# Minibinder swaps against immunity protein Imm1

The target was immunity protein Imm1 from Nonomuraea.

Target sequence: MPELTADAAKTFITRLEQNFEDAGDWNVQPTLMLITVFAGQDPNTPGTLGVTPVFPSDWISDGQLVADALAAAGPPMLCPLVPEELQVVAVAVAYEAKVLEDPNFGKDARLLYCGLADGTLVGAGRVRGDEANVKTYAPDHPHDTTPAAVRRLAMAVLGGL

Starting binder sequence: NKAIEIVEKEIKIAKKARAEVLRKMQESGSIPPFKKLSKEYEEKYKILATLLKIKKILEEIEKKQ

Folding the sequences together gives this model.
């Protein structure tokens, strides 16, 4: 199976973040998503990628830190949720954090991290009311706890399938 | 174990039903947040998730025998 490239992932994550923004709601629970393609399709062809969501009750408890929930997640929990016709090509999480630095101190931010098989991470961030910013991070980038957990989970799911 | 076999058959049906809804969503170009997911997808997902939990419980009971 062809691996999802960082460029194709960046295009998809940009669109996915915009879908969250178009929904317009904040104070939303963290969302774990398996990025999937139908078997036999090339994930890098436009329009082939979809989302197989994981409902919060299946992976995260109220008040649990996102990083801790991601650390407890893994192939035994996630693989049975994937239809046989679909193949997972990336793992993504969307969540919110408070900005702790000026000039945006106290504002909400939406963060998306999408982990690829090789440890590459595509991140999108938006301070509420501002435009989104999407970046690609190399596999050896020193991430904070939550994006590091996404990278680990993605490598486990994609490498162990 | 006949109970596990029955649940496995239901899981296959539920997987196909959920996959069909996901196919429709993907072909339409829709990638909604969870709160924007169709009622149809949520119903199929919950059935499958429940069956997977039931199967896990039945397997644990069998191991203790």
């Amino acid at each position: 199976m062809p691996e999802l490239t960082a460029d194709a992932a960046k295009t998809f994550i940009t669109r996915l973040e915009q879908n969250f923004e178009d929904a317009g709601d904040w104070n939303v629970q963290p969302t774990l998503m398996l990025i999937t393609v139908f078997a036999g399709q090339d994930p890098n062809t436009p329009g082939t990628l979809g989302v197989t969501p994981v409902f919060p009750s299946d992976w995260i408890s109220d008040g649990q830190l996102v990083a801790d929930a991601l650390a407890a997640a893994g192939p035994p929990m996630l693989c049975p949720l994937v239809p046989e016709e679909l193949q997972v090509v990336a793992v993504a999480v969307a969540y919110e954090a408070k900005v702790l630095e000026d000039p945006n101190f106290g504002k909400d931010a939406r963060l998306l991290y999408c982990g690829l098989a090789d440890g590459t991470l595509v991140g999108a961030g938006r301070v509420r009311g501002d435009e989104a910013n999407v970046k690609t991070y190399a596999p050896d980038h020193p991430h904070d706890t939550t994006p590091a957990a996404v990278r680990r989970l993605a490598m486990a799911v994609l490498g162990g399938l | 174990n006949k109970a596990i076999e029955i649940v496995e058959k239901e899981i296959k049906i539920a997987k196909k039903a959920r996959a069909e809804v996901l196919r429709k969503m993907q072909e339409s170009g829709s990638i909604p947040p969870f709160k924007k997911l169709s009622k149809e997808y949520e119903e199929k997902y919950k059935i499958l998730a429940t069956l997977l939990k039931i199967k896990k419980i039945l397997e644990e009971i069998e191991k203790k025998q």

Every structure and binding outcome described here was computed rather than measured.

Step 1. G29Q, in the binder's loop, left predicted binding neither stronger nor weaker. A flexible glycine gave way to a polar side chain, but neither version could be placed reliably on the target. The starting design remained the parent.

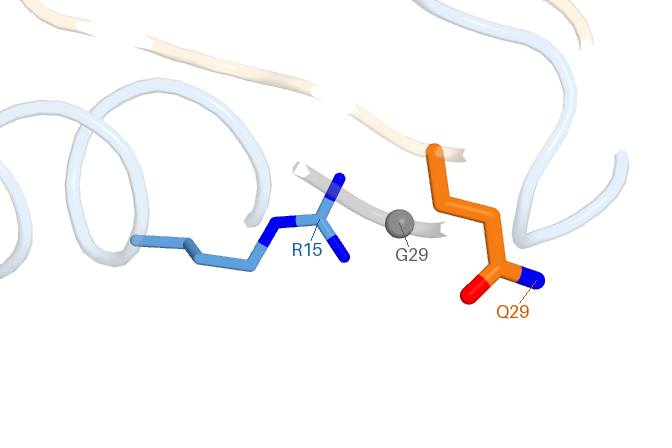
G29Q near target R15, with the old residue gray, the new one orange and the target's residues blue. Dashes in these pictures mark polar contacts in a single prediction; only those that persist from model to model count as bonds in the text.

Step 2. The consequence of A19K, in the binder's first helix, was unchanged predicted binding. Adding a long, positively charged side chain did not settle how the binder docked, and the swap was set aside.

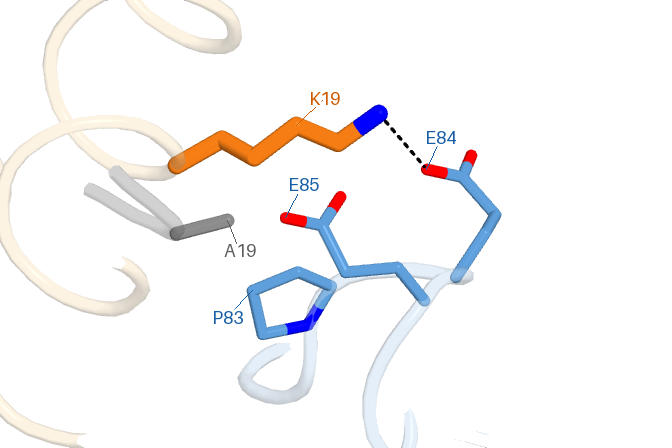
A19K with target P83, E84 and E85.

Step 3. With Y45M, in the binder's second helix, the modelled interaction was undisturbed. Placement was uncertain with either the aromatic ring or the flexible methionine, so there were no dependable contacts to compare. Tyrosine stayed.

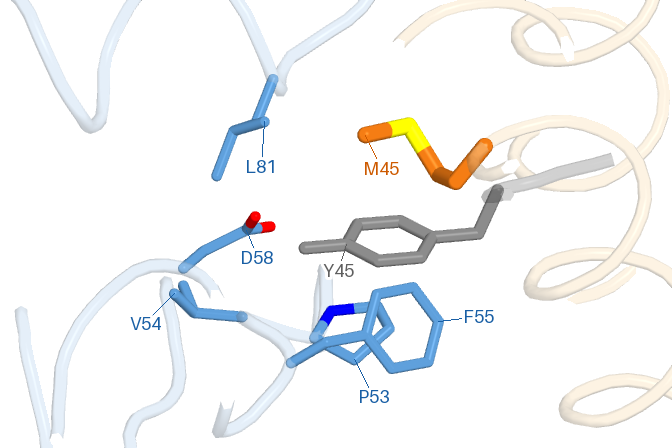
Y45M with target P53, V54, F55, D58 and L81.

Step 4. The P33A variant was dropped, as it was predicted to bind worse. Removing a proline may have loosened the binder's loop, but without a trustworthy pose, contacts could not explain the loss.

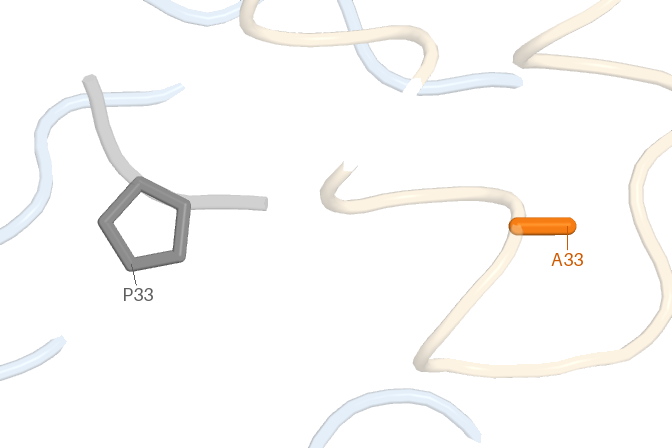
P33A, with the old binder laid onto the new pose and no target residue close enough to be drawn.

Step 5. E42M versus the parent came out equivalent in the prediction. Trading a negative charge on the second helix for a hydrophobic side chain still left the docking unresolved, and the parent was unchanged.

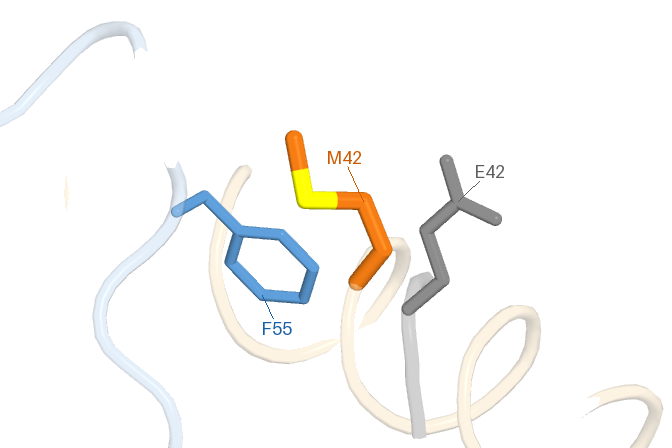
E42M beside target F55.

Step 6. R18Y rendered the binder far more potent in predicted binding. Whereas the arginine version had no settled placement, the tyrosine on the first helix lay against target T52 and P83. An aromatic ring probably suited this proline and threonine surface better than a flexible, charged chain did. This variant became the parent.

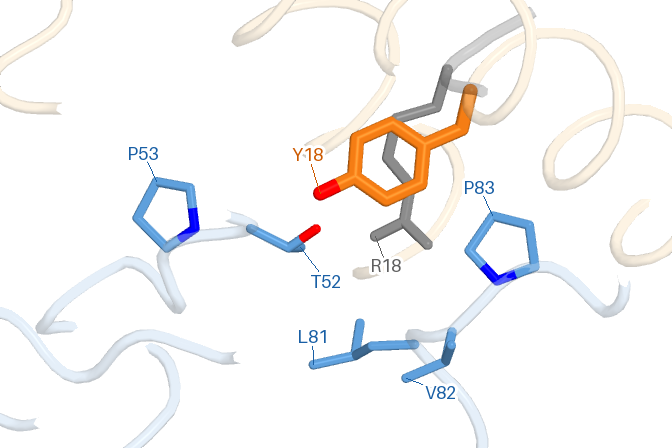
R18Y with target T52, P53, L81, V82 and P83.

Step 7. The result of A49L was preserved binding in the model. On the second helix, alanine had only grazed target D58 and L81, while leucine rested against D58. Binder K15 and A19 gained contacts along target V82, P83 and E85, but binder E42 and Y45 lost theirs around target V54 and F55. Gains on one helix may have offset losses on the other, and the swap was not kept.

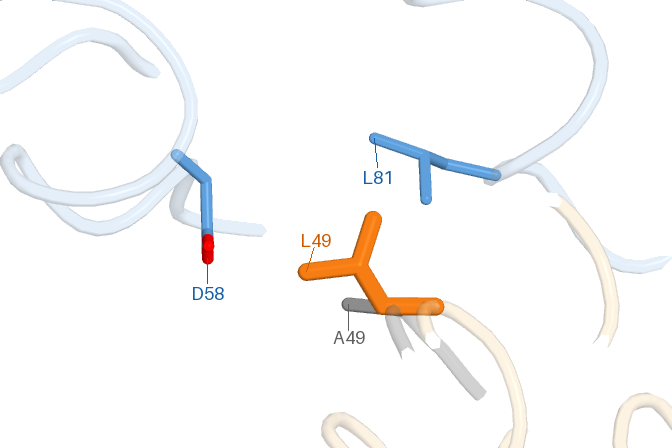
A49L with target D58 and L81.

Step 8. Due to Q26A, the predicted interaction was undermined. This first-helix glutamine had lain against target F38 and T48 and hydrogen-bonded to target Q41 and the T48 backbone. Alanine merely brushed F38, so the loss of reach and of polar bonding was the likely cost. Glutamine was retained.

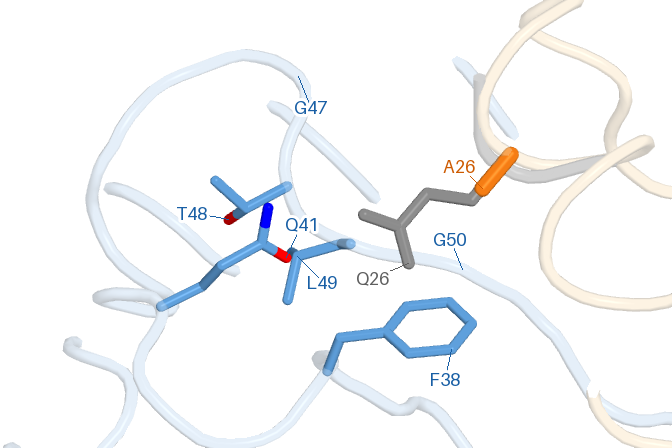
Q26A with target F38, Q41 and G47 through G50.

Step 9. The I31R variant was discarded, with far worse predicted binding. The loop isoleucine had nestled among target F12, R15, L16 and N19, with its backbone hydrogen-bonded to N19. Arginine kept only the packing against N19 and added a hydrogen bond to the backbone of target L49. Binder G29 and P32 also lost backbone bonds to target R15 and N19. A charge was probably unwelcome in this largely hydrophobic patch, particularly beside the target's own arginine.

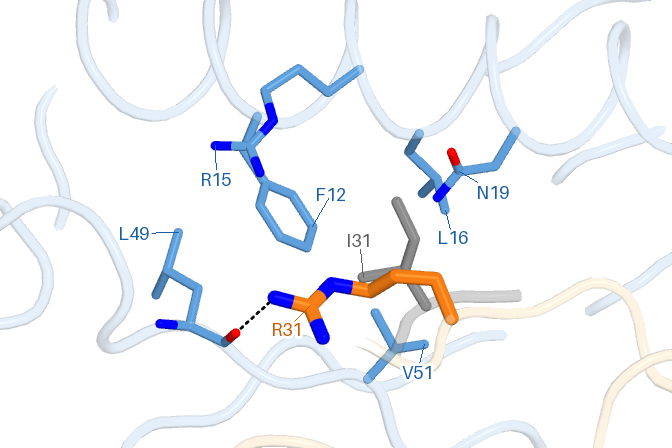
I31R with target F12, R15, L16, N19, L49 and V51.

Step 10. K35R, set against the parent, was computed to be equivalent. Both loop residues formed a salt bridge with target D25 and a hydrogen bond to the backbone of target A23. Arginine added packing against A23 to no evident benefit, suggesting that either positive side chain could serve. Lysine stayed.

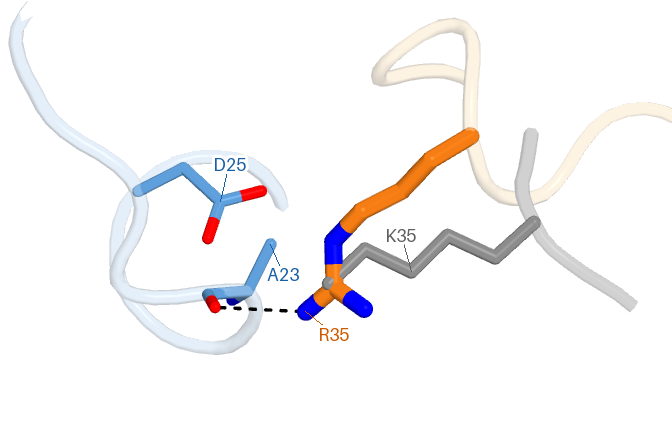
K35R with target A23 and D25.

Step 11. L48G made the binder neither more nor less potent in predicted binding. The second-helix leucine had leaned on target L81, whereas glycine made no lasting contact. The first helix also rearranged its contacts: binder K15 and Y18 gained hydrogen bonds to the target backbone at V82 and L81, while binder Y18 and L22 lost packing. The leucine appeared dispensable, perhaps through this compensation, but the swap was not carried forward.

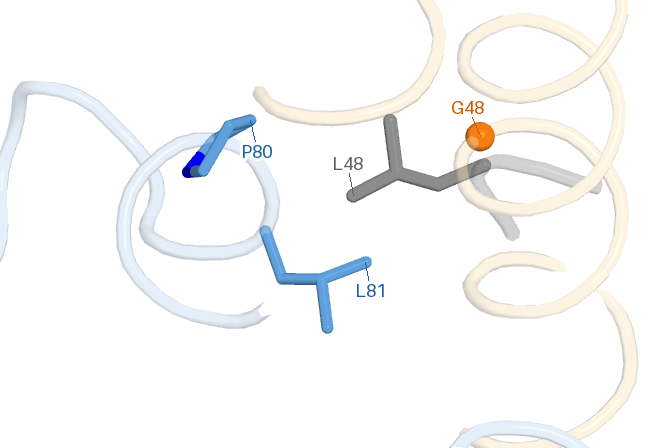
L48G with target P80 and L81.

Step 12. The consequence of I31L was strengthened predicted binding. Leucine kept the isoleucine's contacts with target F12, R15, L16 and N19, including the backbone hydrogen bond. Further along the loop, binder P32 gained packing against target P53, and binder F34 against target V54 and P56, while binder P33 lost touch with target N19. Moving the side chain's branch away from the backbone may have let the loop seat more closely. This variant became the parent.

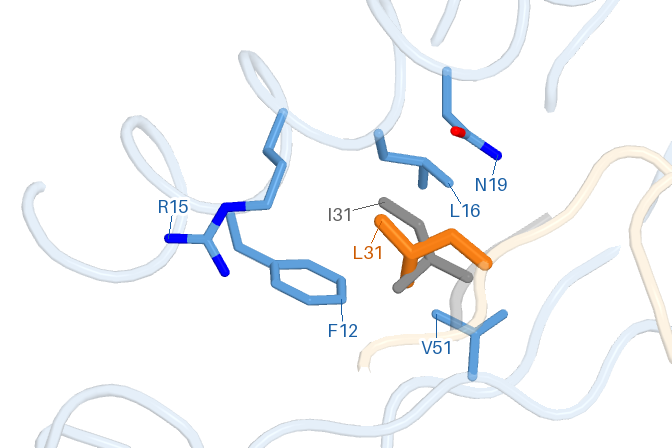
I31L with target F12, R15, L16, N19 and V51.

Step 13. Due to L22F, the modelled interaction was severely undermined. Leucine on the first helix had sat against target P83 and L86. Phenylalanine kept L86 but left P83 for target T36, V37, F38 and G50. Despite some gains elsewhere, binder P32 and Y41 lost contacts with target P53, and binder K36 lost packing against target N19. The larger ring may have pushed the binder out of its earlier fit, and leucine was retained.

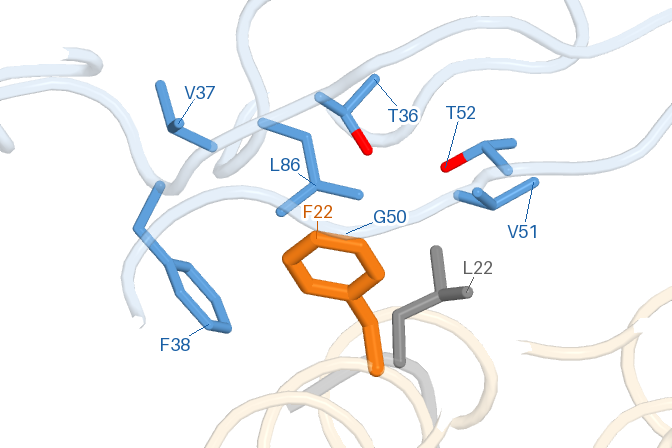
L22F with target T36, V37, F38, G50 and L86.

Step 14. The K15R variant was dropped, being predicted to bind far worse. The first-helix arginine preserved the lysine's hydrogen bond to the backbone of target P80 and added packing against target P80 and P83, so local contacts did not explain the result. Among mixed changes further away, binder Q26 lost its hydrogen bond to target Q41, and binder P32 and F34 lost packing against target P53 and T31, respectively. A shift across the interface was one possible cause.

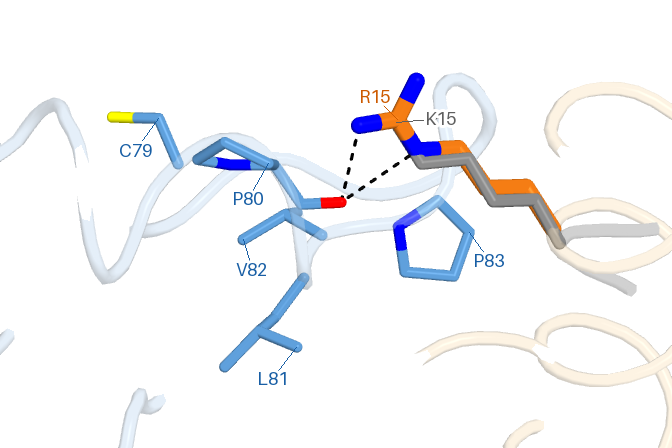
Binder K15R with target C79 through P83.

Step 15. L37V versus the parent was weaker in predicted binding. The loop leucine had reached target P53, while valine held no consistent contact with the target. Since both are hydrophobic, valine was probably just too short. Leucine stayed.

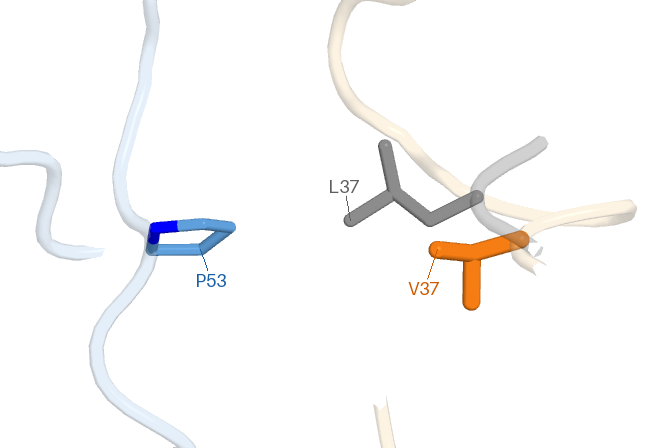
L37V beside target P53.

Step 16. Y41W rendered the binder more potent at binding the target in the prediction. The second-helix tyrosine had touched target P53 and F55 and hydrogen-bonded to the P53 backbone. Tryptophan retained only the packing against P53. Its broader ring may have covered the proline better, though the contacts alone did not account for the gain. This variant became the parent.

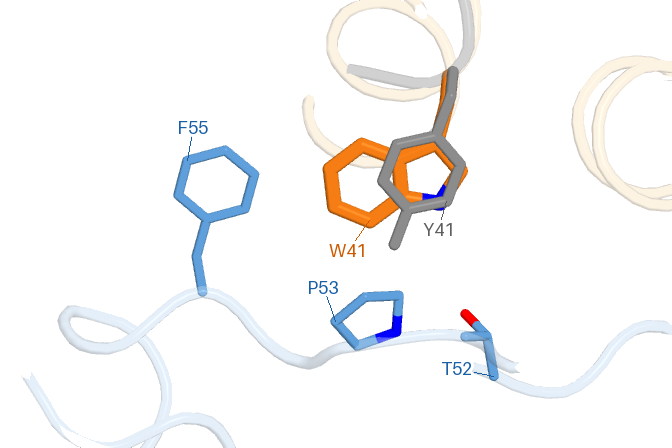
Y41W with target T52, P53 and F55.

Step 17. The result of L22R was greatly weakened predicted binding. Arginine gave up the leucine's contact with target P83, lay against target F38, G50 and L86, and hydrogen-bonded to the side chain and backbone of target T36. Binder F34 lost packing against target T31, V54 and F55. As with phenylalanine here, a larger side chain appeared to seek room elsewhere and disturb the loop. The swap was rejected.

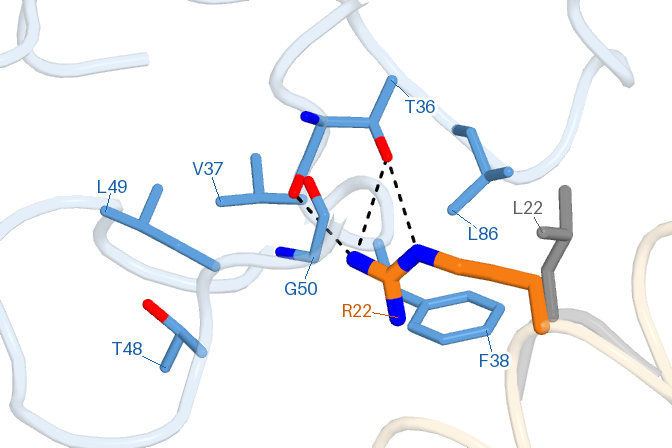
L22R with target T36, F38, G50 and L86 among the surrounding residues.

The best design carried R18Y, I31L and Y41W. It was predicted to bind far better than the starting design, and its interface was modelled with confidence.

Final binder sequence: NKAIEIVEKEIKIAKKAYAEVLRKMQESGSLPPFKKLSKEWEEKYKILATLLKIKKILEEIEKKQ

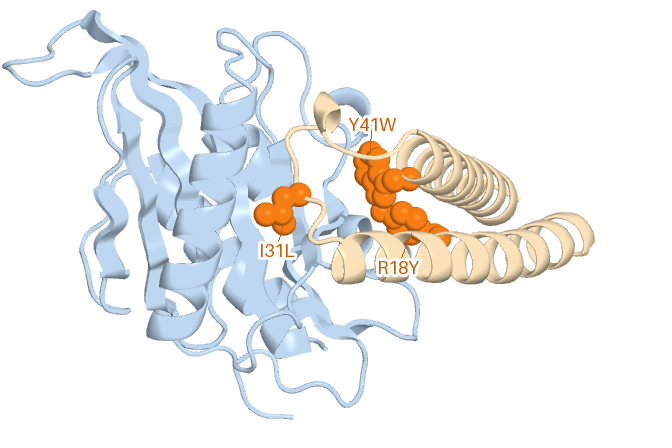
The whole final complex, with the target pale blue, the binder pale orange and the side chains changed by R18Y, I31L and Y41W as orange spheres.

On the binder's first helix, the predictions favored an aromatic ring at position 18 against target P83, where tyrosine brought the largest gain. Position 22 called for a modestly sized hydrophobic side chain, leucine, against target P83 and L86. Glutamine at 26 supplied reach and hydrogen bonding near target F38 and T48, and lysine was strongly preferred to arginine at 15, beside target P80.

In the binder's loop, they favored an aliphatic residue at 31, with leucine ahead of isoleucine, for the patch around target F12 and L16. Proline did better than alanine at 33, either lysine or arginine at 35 paired with target D25, and leucine at 37 outperformed the shorter valine. On the second helix, tryptophan at 41 was preferred against target P53, while the swaps at 48 and 49 made little difference. Binder Y45 contacted target V54, F55 and D58 in the final model, but it was varied only before the docking had settled, so its importance remained open.

The predictions argued against arginine at binder position 31, larger side chains at 22, and shorter ones at 26 or 37. New contacts at a swapped residue were a poor guide by themselves: every large setback came with lost contacts at binder P32 or F34, suggesting that this target favors side chains that fit while leaving the loop seated.